The target is D,D-heptose 1,7-bisphosphate phosphatase from Hirschia.

Target sequence: MNKREYSSPKRPALFLDRDGVINVDKGYVDTPDGFEFIPGAIDTIAAFNKANWRVFVVTNQTGIAHGHYTEEDMFRVHAYMQSQLSKHNASIDRIYYCPYDIRGSVTRYCIESEDRKPASGMLLKAMEDFPTIEEASFLIGDKPTDITAAQGAGIKSYLFKADNLLEFVQTIKDENIQKVFDSAS

Starting nanobody, numbered sequentially along the chain: QVQLQESGGGLVQAGGSLRLSCAASGRTFRPYASGWFRQAPGKEREFVTAIGDSGDYTNYADSVKGRFTISRDNAKNTAYLQMNSLKPEDTAVYYCAGMGPDPDRRTSYLFYWGQGTQVTVSS

Modelled complex:
């Protein structure tokens, strides 16, 4: 259990969108069989783990509100994802999700939520749960809503537009990010 | 309050077999995957194997493929690790792990760890 986490020393955090950043965006990824890592995603997470950064996922999962899959389906996908990361000595500290969409078809999920990107609620929850060096932290997303969510939380952000996540992150001109890779082996 | 308890560890000769069990208790915990990790003296904890909650997938570290088999009994809320053809390199404390949500924080991932069970493989 993680109650000791929020008494821990502050650490920088990497915030990742899931679909289109960690996994190939296939629309509604609702089973382990449908989950395919984007090249460099595992290596990116592992690199930030080794540098003692927190790694968080912040993901809109509106397919739940639209009845395309359930929270249980999503939990299984996330458990699968983490088991695969674990095989490669990588891990995510916490996955935050928002199942809500006011325009959905599943009544209990048709609500407005401050967790839904472009709102910042999931990032704010992560920083509440884990002491964070916010000025060193950053988000990588593939959509403008990710960038807006990061801005609202006071977190730097970058729009992923490449084929390989690790290569993309290595091109970012930021002193704290470059340090993750400067102490190579 | 979720508790994971390992059992079945011990001393075995190289080439031998052991079966580890990991029982979970607590009604608020529902793992969507279960797994095993191990830690040898002076080394970091490493992944051994994992299984999905319906048995729909398994994965194994390369070092144990073909020798170890993970399974689960959902009625007993228990995961099992059958370890065959054991080698001295398999000597470690084996930890079971559960992976599941924390609905209080609307998060879909936590690790829960057992206390560990020692496996010692003598040459």
């Amino acid at each position: 259990m993680n109650k000791r986490e929020y008494s821990s020393p502050k650490r920088p955090a990497l915030f990742l969108d899931r679909d289109g950043v960690i996994n190939v965006d296939k629309g509604y990824v609702d089973t382990p069989d449908g989950f395919e890592f984007i090249p460099g995603a595992i290596d990116t997470i592992a690199a930030f783990n080794k540098a003692n950064w927190r790694v968080f996922v912040v993901t809109n999962q509106t397919g739940i509100a639209h009845g395309h899959y359930t929270e249980e389906d999503m939990f299984r996908v996330h458990a699968y994802m983490q088991s695969q990361l674990s095989k490669h000595n990588a891990s995510i500290d916490r996955i935050y999700y928002c199942p809500y969409d006011i325009r959905g078809s599943v009544t209990r999920y048709c609500i407005e939520s401050e967790d839904r990107k472009p709102a910042s609620g999931m990032l704010l929850k992560a920083m509440e749960d884990f002491p964070t060096i916010e000025e060193a932290s950053f988000l990588i997303g593939d959509k403008p809503t990710d960038i807006t969510a990061a801005q609202g939380a006071g977190i730097k952000s970058y729009l992923f537009k490449a084929d390989n996540l690790l290569e993309f992150v290595q091109t970012i001109k930021d002193e704290n990010i470059q340090k993750v890779f400067d102490s190579a082996s | 309050q979720v508790q994971l308890q390992e059992s079945g560890g011990g001393l075995v000769q190289a080439g031998g077999s052991l079966r580890l069990s990991c029982a979970a208790s607590g009604r608020t915990f529902r793992p969507y995957a279960s797994g095993w990790f191990r830690q040898a003296p002076g080394k970091e904890r490493e992944f051994v194997t994992a299984i999905g909650d319906s048995g729909d997938y398994t994965n194994y570290a390369d070092s144990v493929k073909g020798r170890f088999t993970i399974s689960r009994d959902n009625a007993k809320n228990t995961a099992y690790l059958q370890m065959n053809s054991l080698k001295p390199e398999d000597t470690a404390v084996y930890y079971c792990a559960g992976m599941g949500p924390d609905p209080d924080r609307r998060t879909s991932y936590l690790f829960y760890w057992g206390q560990g069970t020692q496996v010692t493989v003598s040459s």

Every structure here is predicted, and every verdict on binding is computed from those models rather than measured.

## Design 1: Asp53 to Trp

The starting nanobody is our first reference. Its CDR2 residue Asp53, which lies against target Arg76 and forms a salt bridge with it, becomes Trp. Computed binding goes down. The indole finds no lasting partner, so the likely cost is the lost charge pair.

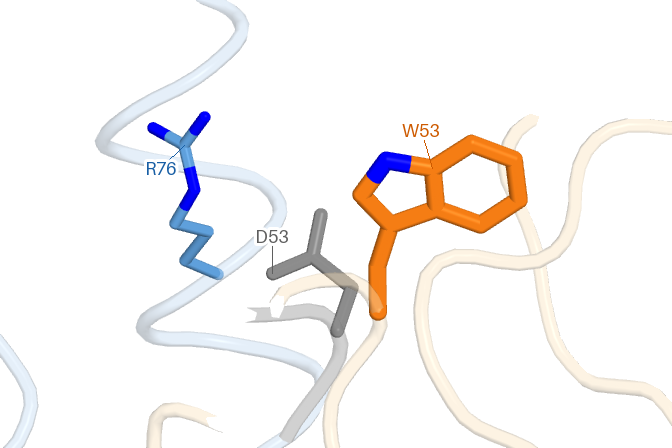
Asp53 to Trp beside target Arg76, with the old side chain gray, the new one orange and target residues blue. Throughout, dashed lines are the polar contacts of just the one model drawn; the text goes by what most predictions agree on, which may be fewer bonds.

## Design 2: Arg30 to Gly, Tyr32 to Lys, Pro101 to Gly

In CDR1, Arg30 has no stable contact, while Tyr32 rests on target Glu72, Phe75 and Arg76; Pro101 in CDR3 also meets Phe75. Replacing all three gives a far poorer predicted binder. The nanobody docks differently, with Lys32 against target Tyr97 and neither glycine engaged. Removing both rings from around Phe75 may be responsible, but the replacements cannot be separated.

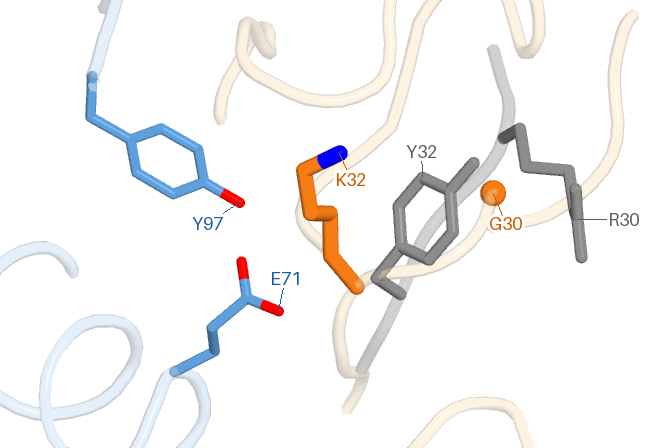
Tyr32 to Lys and Arg30 to Gly, with target Glu71 and Tyr97 and the old binder superposed on the new pose.

## Design 3: Asp53 to Tyr

Binder Asp53, the charge partner of target Arg76, now becomes Tyr. The calculation strongly disfavors this design and cannot place it reliably. Two different aromatics have fallen short here, which suggests that Arg76 is better served by a small carboxylate than by a ring.

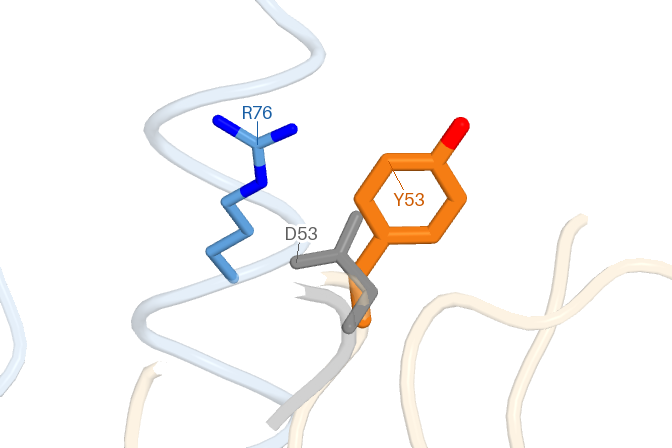
Asp53 to Tyr, shown with target Arg76.

## Design 4: Met99 to Phe

Met99 in CDR3, which touches Ala79 on a target helix, is replaced by Phe. The modelled interface improves, and this design becomes the reference. Phe99 keeps the Ala79 contact and also reaches target His78 and Gln82. Alanine leaves room on a helix surface, and a broad, rigid ring probably fills it better than flexible methionine.

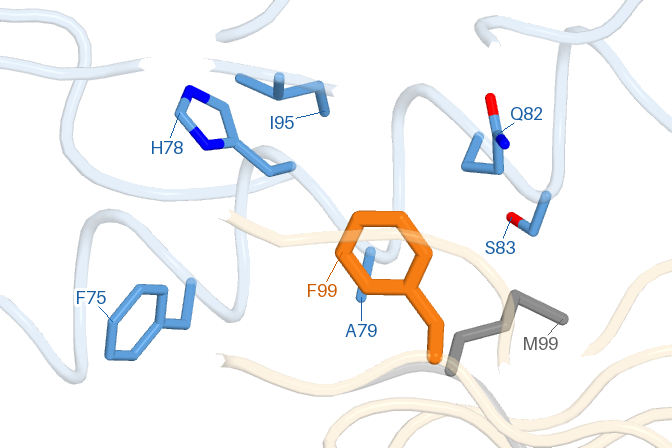
Met99 to Phe among target Phe75, His78, Ala79, Gln82, Ser83 and Ile95.

## Design 5: Thr107 to Gly

Thr107 in CDR3 sits against Arg94 and Tyr96 on a target strand. With Gly in its place, the design comes out behind in the prediction. Gly107 makes a backbone hydrogen bond to target Tyr97, while binder Arg106 loses its own bond to that residue and pairs with target Glu71. In this loop arrangement, the new contacts apparently do not repay the loss of threonine's packing.

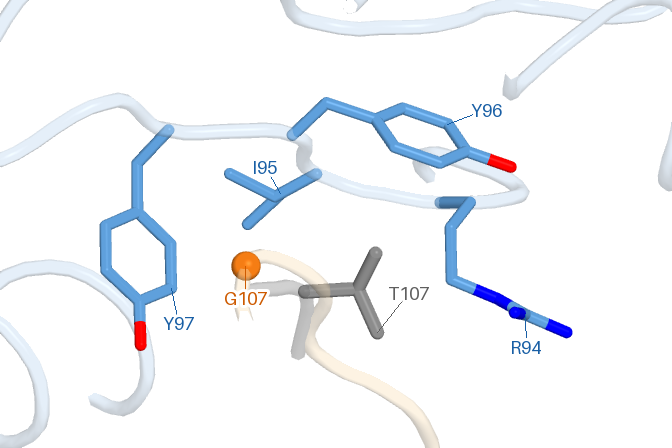
Thr107 to Gly alongside target Arg94, Ile95, Tyr96 and Tyr97.

## Design 6: Tyr57 to Ile

Tyr57 in CDR2 lies against target Pro32 and Tyr80 and hydrogen-bonds to the Tyr80 backbone. On replacing it with Ile, computed binding goes down sharply. No dependable pose emerges, but a short, branched side chain plausibly cannot cover the surface that the ring spans.

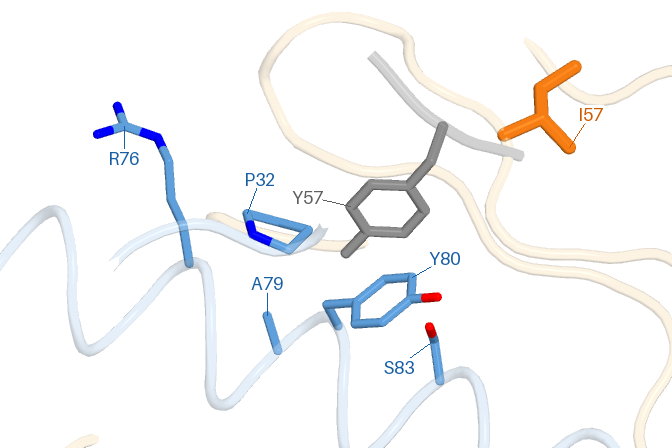
Tyr57 to Ile, superposed on the reference pose, with target Pro32, Arg76, Ala79, Tyr80 and Ser83.

## Design 7: Tyr57 to Arg

The same binder tyrosine, seated on target Pro32 and Tyr80, becomes Arg. This is a much poorer predicted binder, again without a trustworthy pose. Arginine has length and hydrogen-bond donors to offer, so the missing ingredient seems to be an uncharged aromatic face.

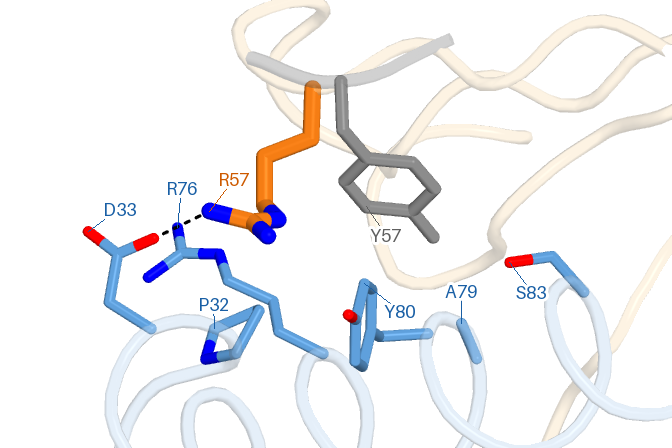
Tyr57 to Arg near target Pro32, Asp33, Arg76, Ala79, Tyr80 and Ser83.

## Design 8: Arg105 to Pro

Arg105 in CDR3 forms salt bridges with target Glu128 and Asp129. With Pro there, the modelled interface deteriorates severely. Pro105 holds on to nothing, the pose shifts, and binder Phe99 and Arg106 lose target His78 and Tyr97, respectively. Proline both removes the charge facing an acidic patch and restricts the backbone, and either could contribute.

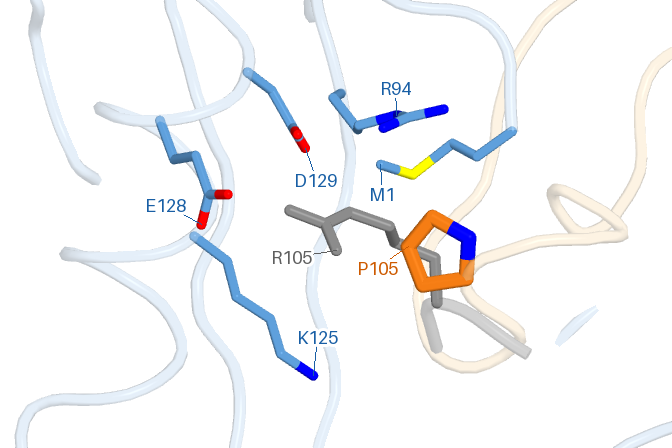
Arg105 to Pro, with target Met1, Arg94, Lys125, Glu128 and Asp129.

## Design 9: Tyr32 to Ile

Binder Tyr32, which spans target Glu72, Phe75 and Arg76, is now replaced alone, by Ile. The design comes out far behind in the prediction. Ile32 touches target Phe75 and Ala79 in a shifted pose, and CDR2 loses packing against target Arg76 and Pro32. The tyrosine ring probably helps seat the nanobody on this helix, consistent with the altered docking in design 2.

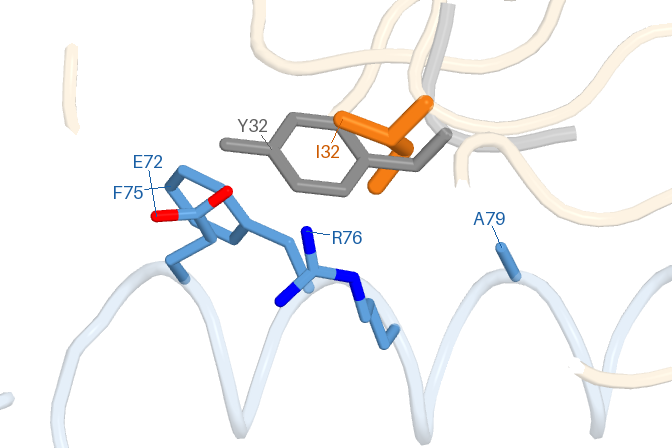
Tyr32 to Ile against target Glu72, Phe75, Arg76 and Ala79.

## Design 10: Tyr112 to Ile

Tyr112, at the end of CDR3, has no persistent contact with the target. Its replacement by Ile is heavily disfavored by the calculation. Ile112 meets target Asn2, the pose moves, and binder Asn59 loses its hydrogen bond to target Ser83. Direct contacts do not explain so large an effect; perhaps the tyrosine supports the shape of its own loop.

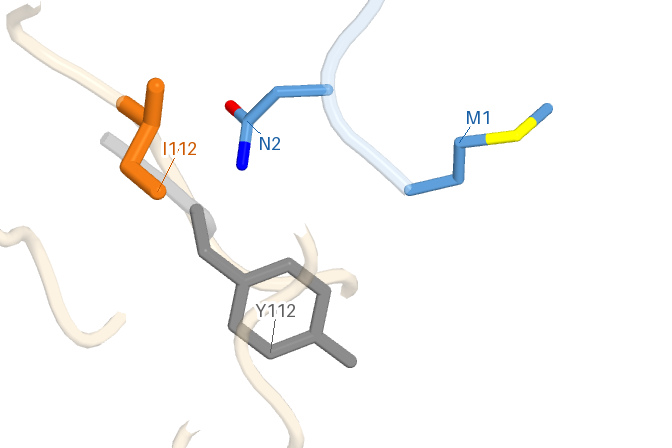
Tyr112 to Ile near target Met1 and Asn2.

## Design 11: Leu110 to His

Leu110 in CDR3, which leans on target Gln82, becomes His. Computed binding is about the same, and the reference stays. His110 only grazes target Arg94, and in a shifted pose binder Phe99 trades target His78 for Ser83. The leucine's contact appears to contribute little.

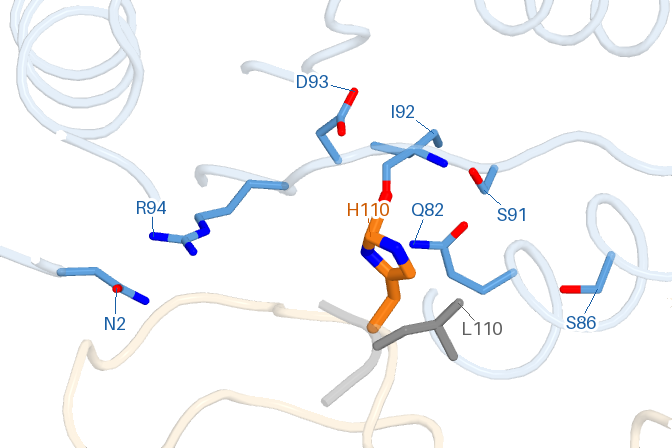
Leu110 to His, with target residues including Gln82, Ser86 and Arg94.

## Design 12: Asp53 to Glu, Tyr109 to Met, Leu110 to Tyr

Binder Asp53 pairs with target Arg76, while in CDR3 Tyr109 touches target Asn2 and Arg94, and Leu110 touches target Gln82. Changed together, they yield a far poorer predicted binder whose placement is uncertain. Glu keeps the charge but adds a methylene, which might spoil the salt bridge geometry, though no single replacement can be blamed.

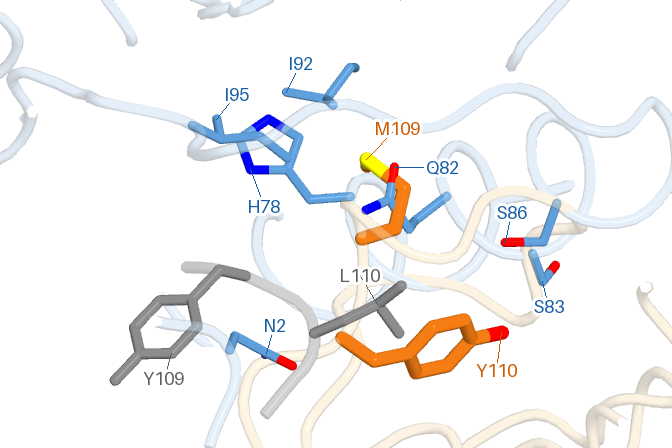
Tyr109 to Met and Leu110 to Tyr, superposed on the reference pose, with target residues including Asn2, His78, Gln82 and Ile95.

## Design 13: Ser108 to Leu

Ser108 in CDR3 makes a backbone hydrogen bond with target Ile95, much as neighbouring strands do in a sheet. When it becomes Leu, the modelled interface deteriorates. Leu108 lies on target Tyr96, but the pose shifts and the bond to Ile95 is gone. A bulky side chain here probably interferes with close pairing of the two backbones.

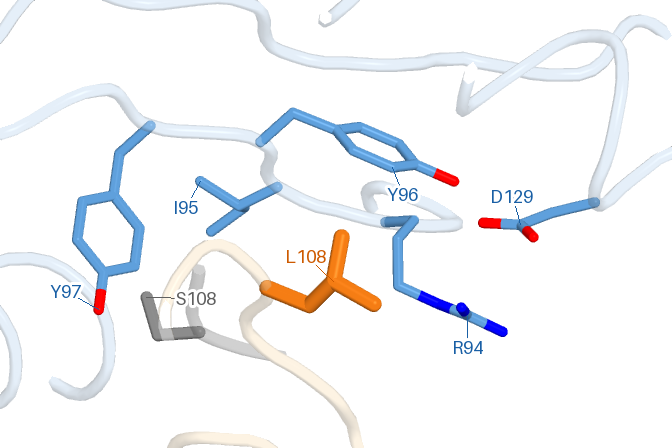
Ser108 to Leu, with target Arg94 through Tyr97 and Asp129 and the old binder superposed on the new pose.

## Design 14: Tyr109 to Leu

Binder Tyr109, in contact with target Asn2 and Arg94, is replaced by Leu. Computed binding goes up, making this the new reference. Leu109 nestles among target Phe75, His78, Ile95 and Tyr97, and its backbone bonds to Ile95. The loop resettles: binder Thr107 takes over the backbone bond to target Tyr97 from Arg106, and Ser108 rests on target Arg94 and Tyr96.

Leucine seems to fit a hydrophobic groove between helix and strand that the larger tyrosine does not use. That apparently outweighs binder Tyr57 losing touch with target Pro32.

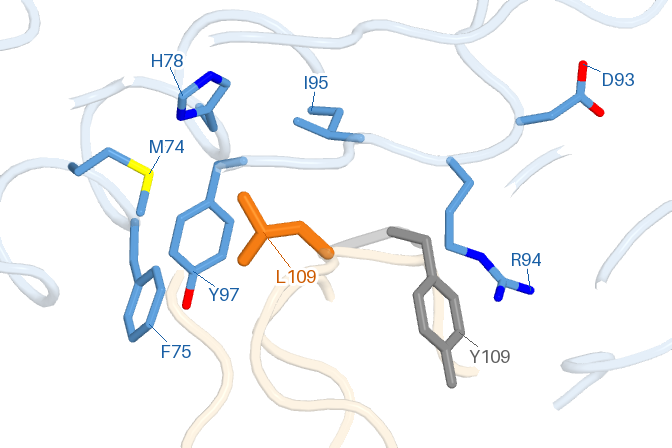
Tyr109 to Leu among target Met74, Phe75, His78, Asp93, Arg94, Ile95 and Tyr97.

## Design 15: Tyr57 to Trp, Thr107 to Gly, Phe111 to Trp

In the reference, binder Tyr57 touches and hydrogen-bonds to target Tyr80. In CDR3, Thr107 bonds to target Tyr97 and lies against it and Pro99, while Phe111 meets target Gln82. The triple replacement comes out ahead in the prediction and is carried forward as the reference.

Trp57 covers target Pro32, Ala79, Tyr80 and Ser83, Gly107 keeps the backbone bond, and Trp111 stays on Gln82. The wider ring at 57 is a tempting explanation, but this design does not isolate it. Gly107, unfavorable in design 5, may be tolerated now that the loop sits differently, or its cost may simply be outweighed.

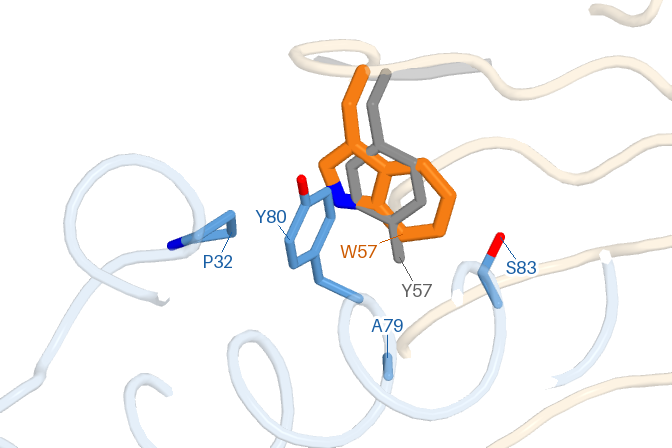
Tyr57 to Trp against target Pro32, Ala79, Tyr80 and Ser83.

## Design 16: Trp57 to Phe

Binder Trp57, spread over target Pro32, Ala79, Tyr80 and Ser83, becomes Phe. The two designs come out about level, so the reference keeps Trp. Phe57 gives up Pro32 but retains the helix contacts. Taken with Ile and Arg, this suggests that an aromatic ring matters more than its size or its ability to hydrogen-bond.

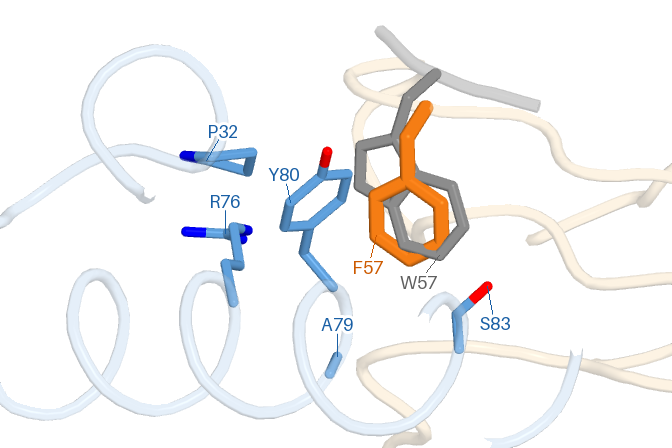
Trp57 to Phe, with target Pro32, Arg76, Ala79, Tyr80 and Ser83.

## Design 17: Arg30 to Ser, Arg106 to Pro, Leu110 to Tyr

Binder Arg30 sits near the similarly charged target Arg76. Binder Arg106 forms a salt bridge with target Glu71 and a hydrogen bond with Tyr100, and binder Leu110 now rests on target Arg94. Replacing the three leaves computed binding essentially unchanged, and none is kept.

Ser30 has no partner, Pro106 just brushes target Lys125, and Tyr110 remains on Arg94, which gains a hydrogen bond from binder Ser108. Either the bonds of Arg106 are worth little, or the relieved repulsion and new hydrogen bond offset their loss.

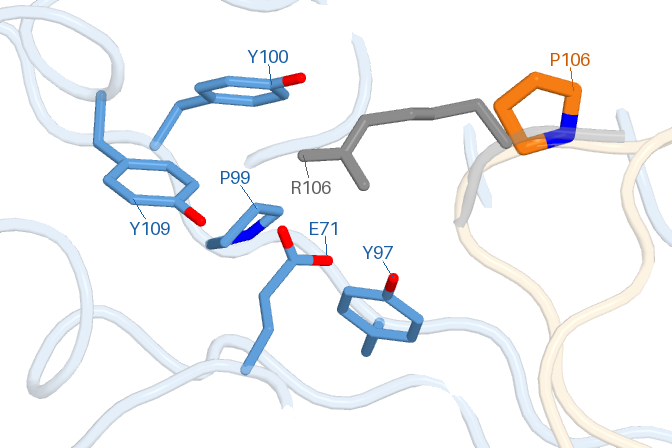
Arg106 to Pro, with the target's Glu71, Tyr97, Pro99, Tyr100 and Tyr109.

## Design 18: Asp56 to Val

Asp56 in CDR2, in glancing contact with target Pro32, becomes Val. The calculation has no real preference, and the reference stands. Val56 makes no consistent contact, so this position probably lies too near the rim to matter much.

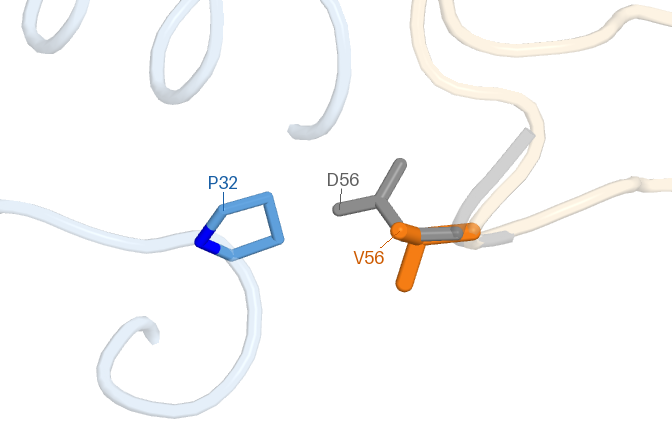
Asp56 to Val beside target Pro32.

## The resulting nanobody

Design 15 is the best overall, a far better predicted binder than the start, with a confidently modelled interface. It carries Tyr57 to Trp, Met99 to Phe, Thr107 to Gly, Tyr109 to Leu and Phe111 to Trp.

Final sequence: QVQLQESGGGLVQAGGSLRLSCAASGRTFRPYASGWFRQAPGKEREFVTAIGDSGDWTNYADSVKGRFTISRDNAKNTAYLQMNSLKPEDTAVYYCAGFGPDPDRRGSLLWYWGQGTQVTVSS

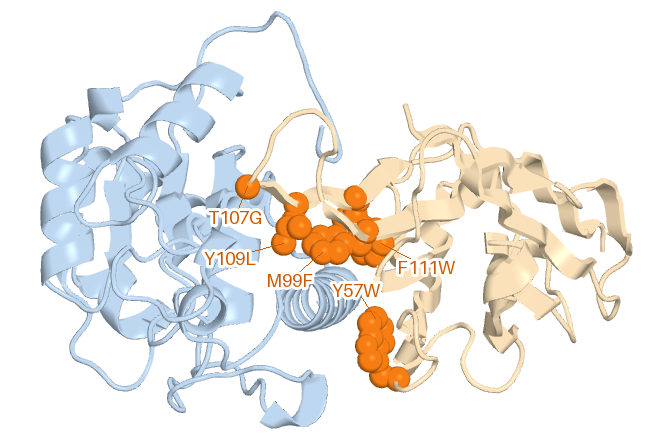
The whole final complex, with the target pale blue, the binder pale orange and side chains that differ from the start as orange spheres.

## What this target wants from a binder

Along the target helix from Glu71 to Lys87, the predictions favor aromatic binder residues: Tyr32 over target Phe75 and Arg76, Phe99 over His78 and Ala79, and a ring at binder position 57 against Tyr80. Binder Phe37, Phe47 and Asn59 also contact this helix but remain untested.

Along the target strand from Arg94 to Tyr97, they favor backbone pairing with CDR3, a small residue at binder position 108, and Leu109 filling the groove between strand and helix. They also favor keeping binder Asp53 opposite target Arg76, and binder Arg105 opposite target Glu128 and Asp129.

Binder positions 56 and 110 look tolerant, as do 30 and 106 on weaker evidence. The calculation disfavors aromatics at 53, Ile or Arg at 57, Ile at 32, Pro at 105 and Leu at 108. It also disfavors Ile for Tyr112, a reminder that a residue can matter to predicted binding without a steady contact of its own.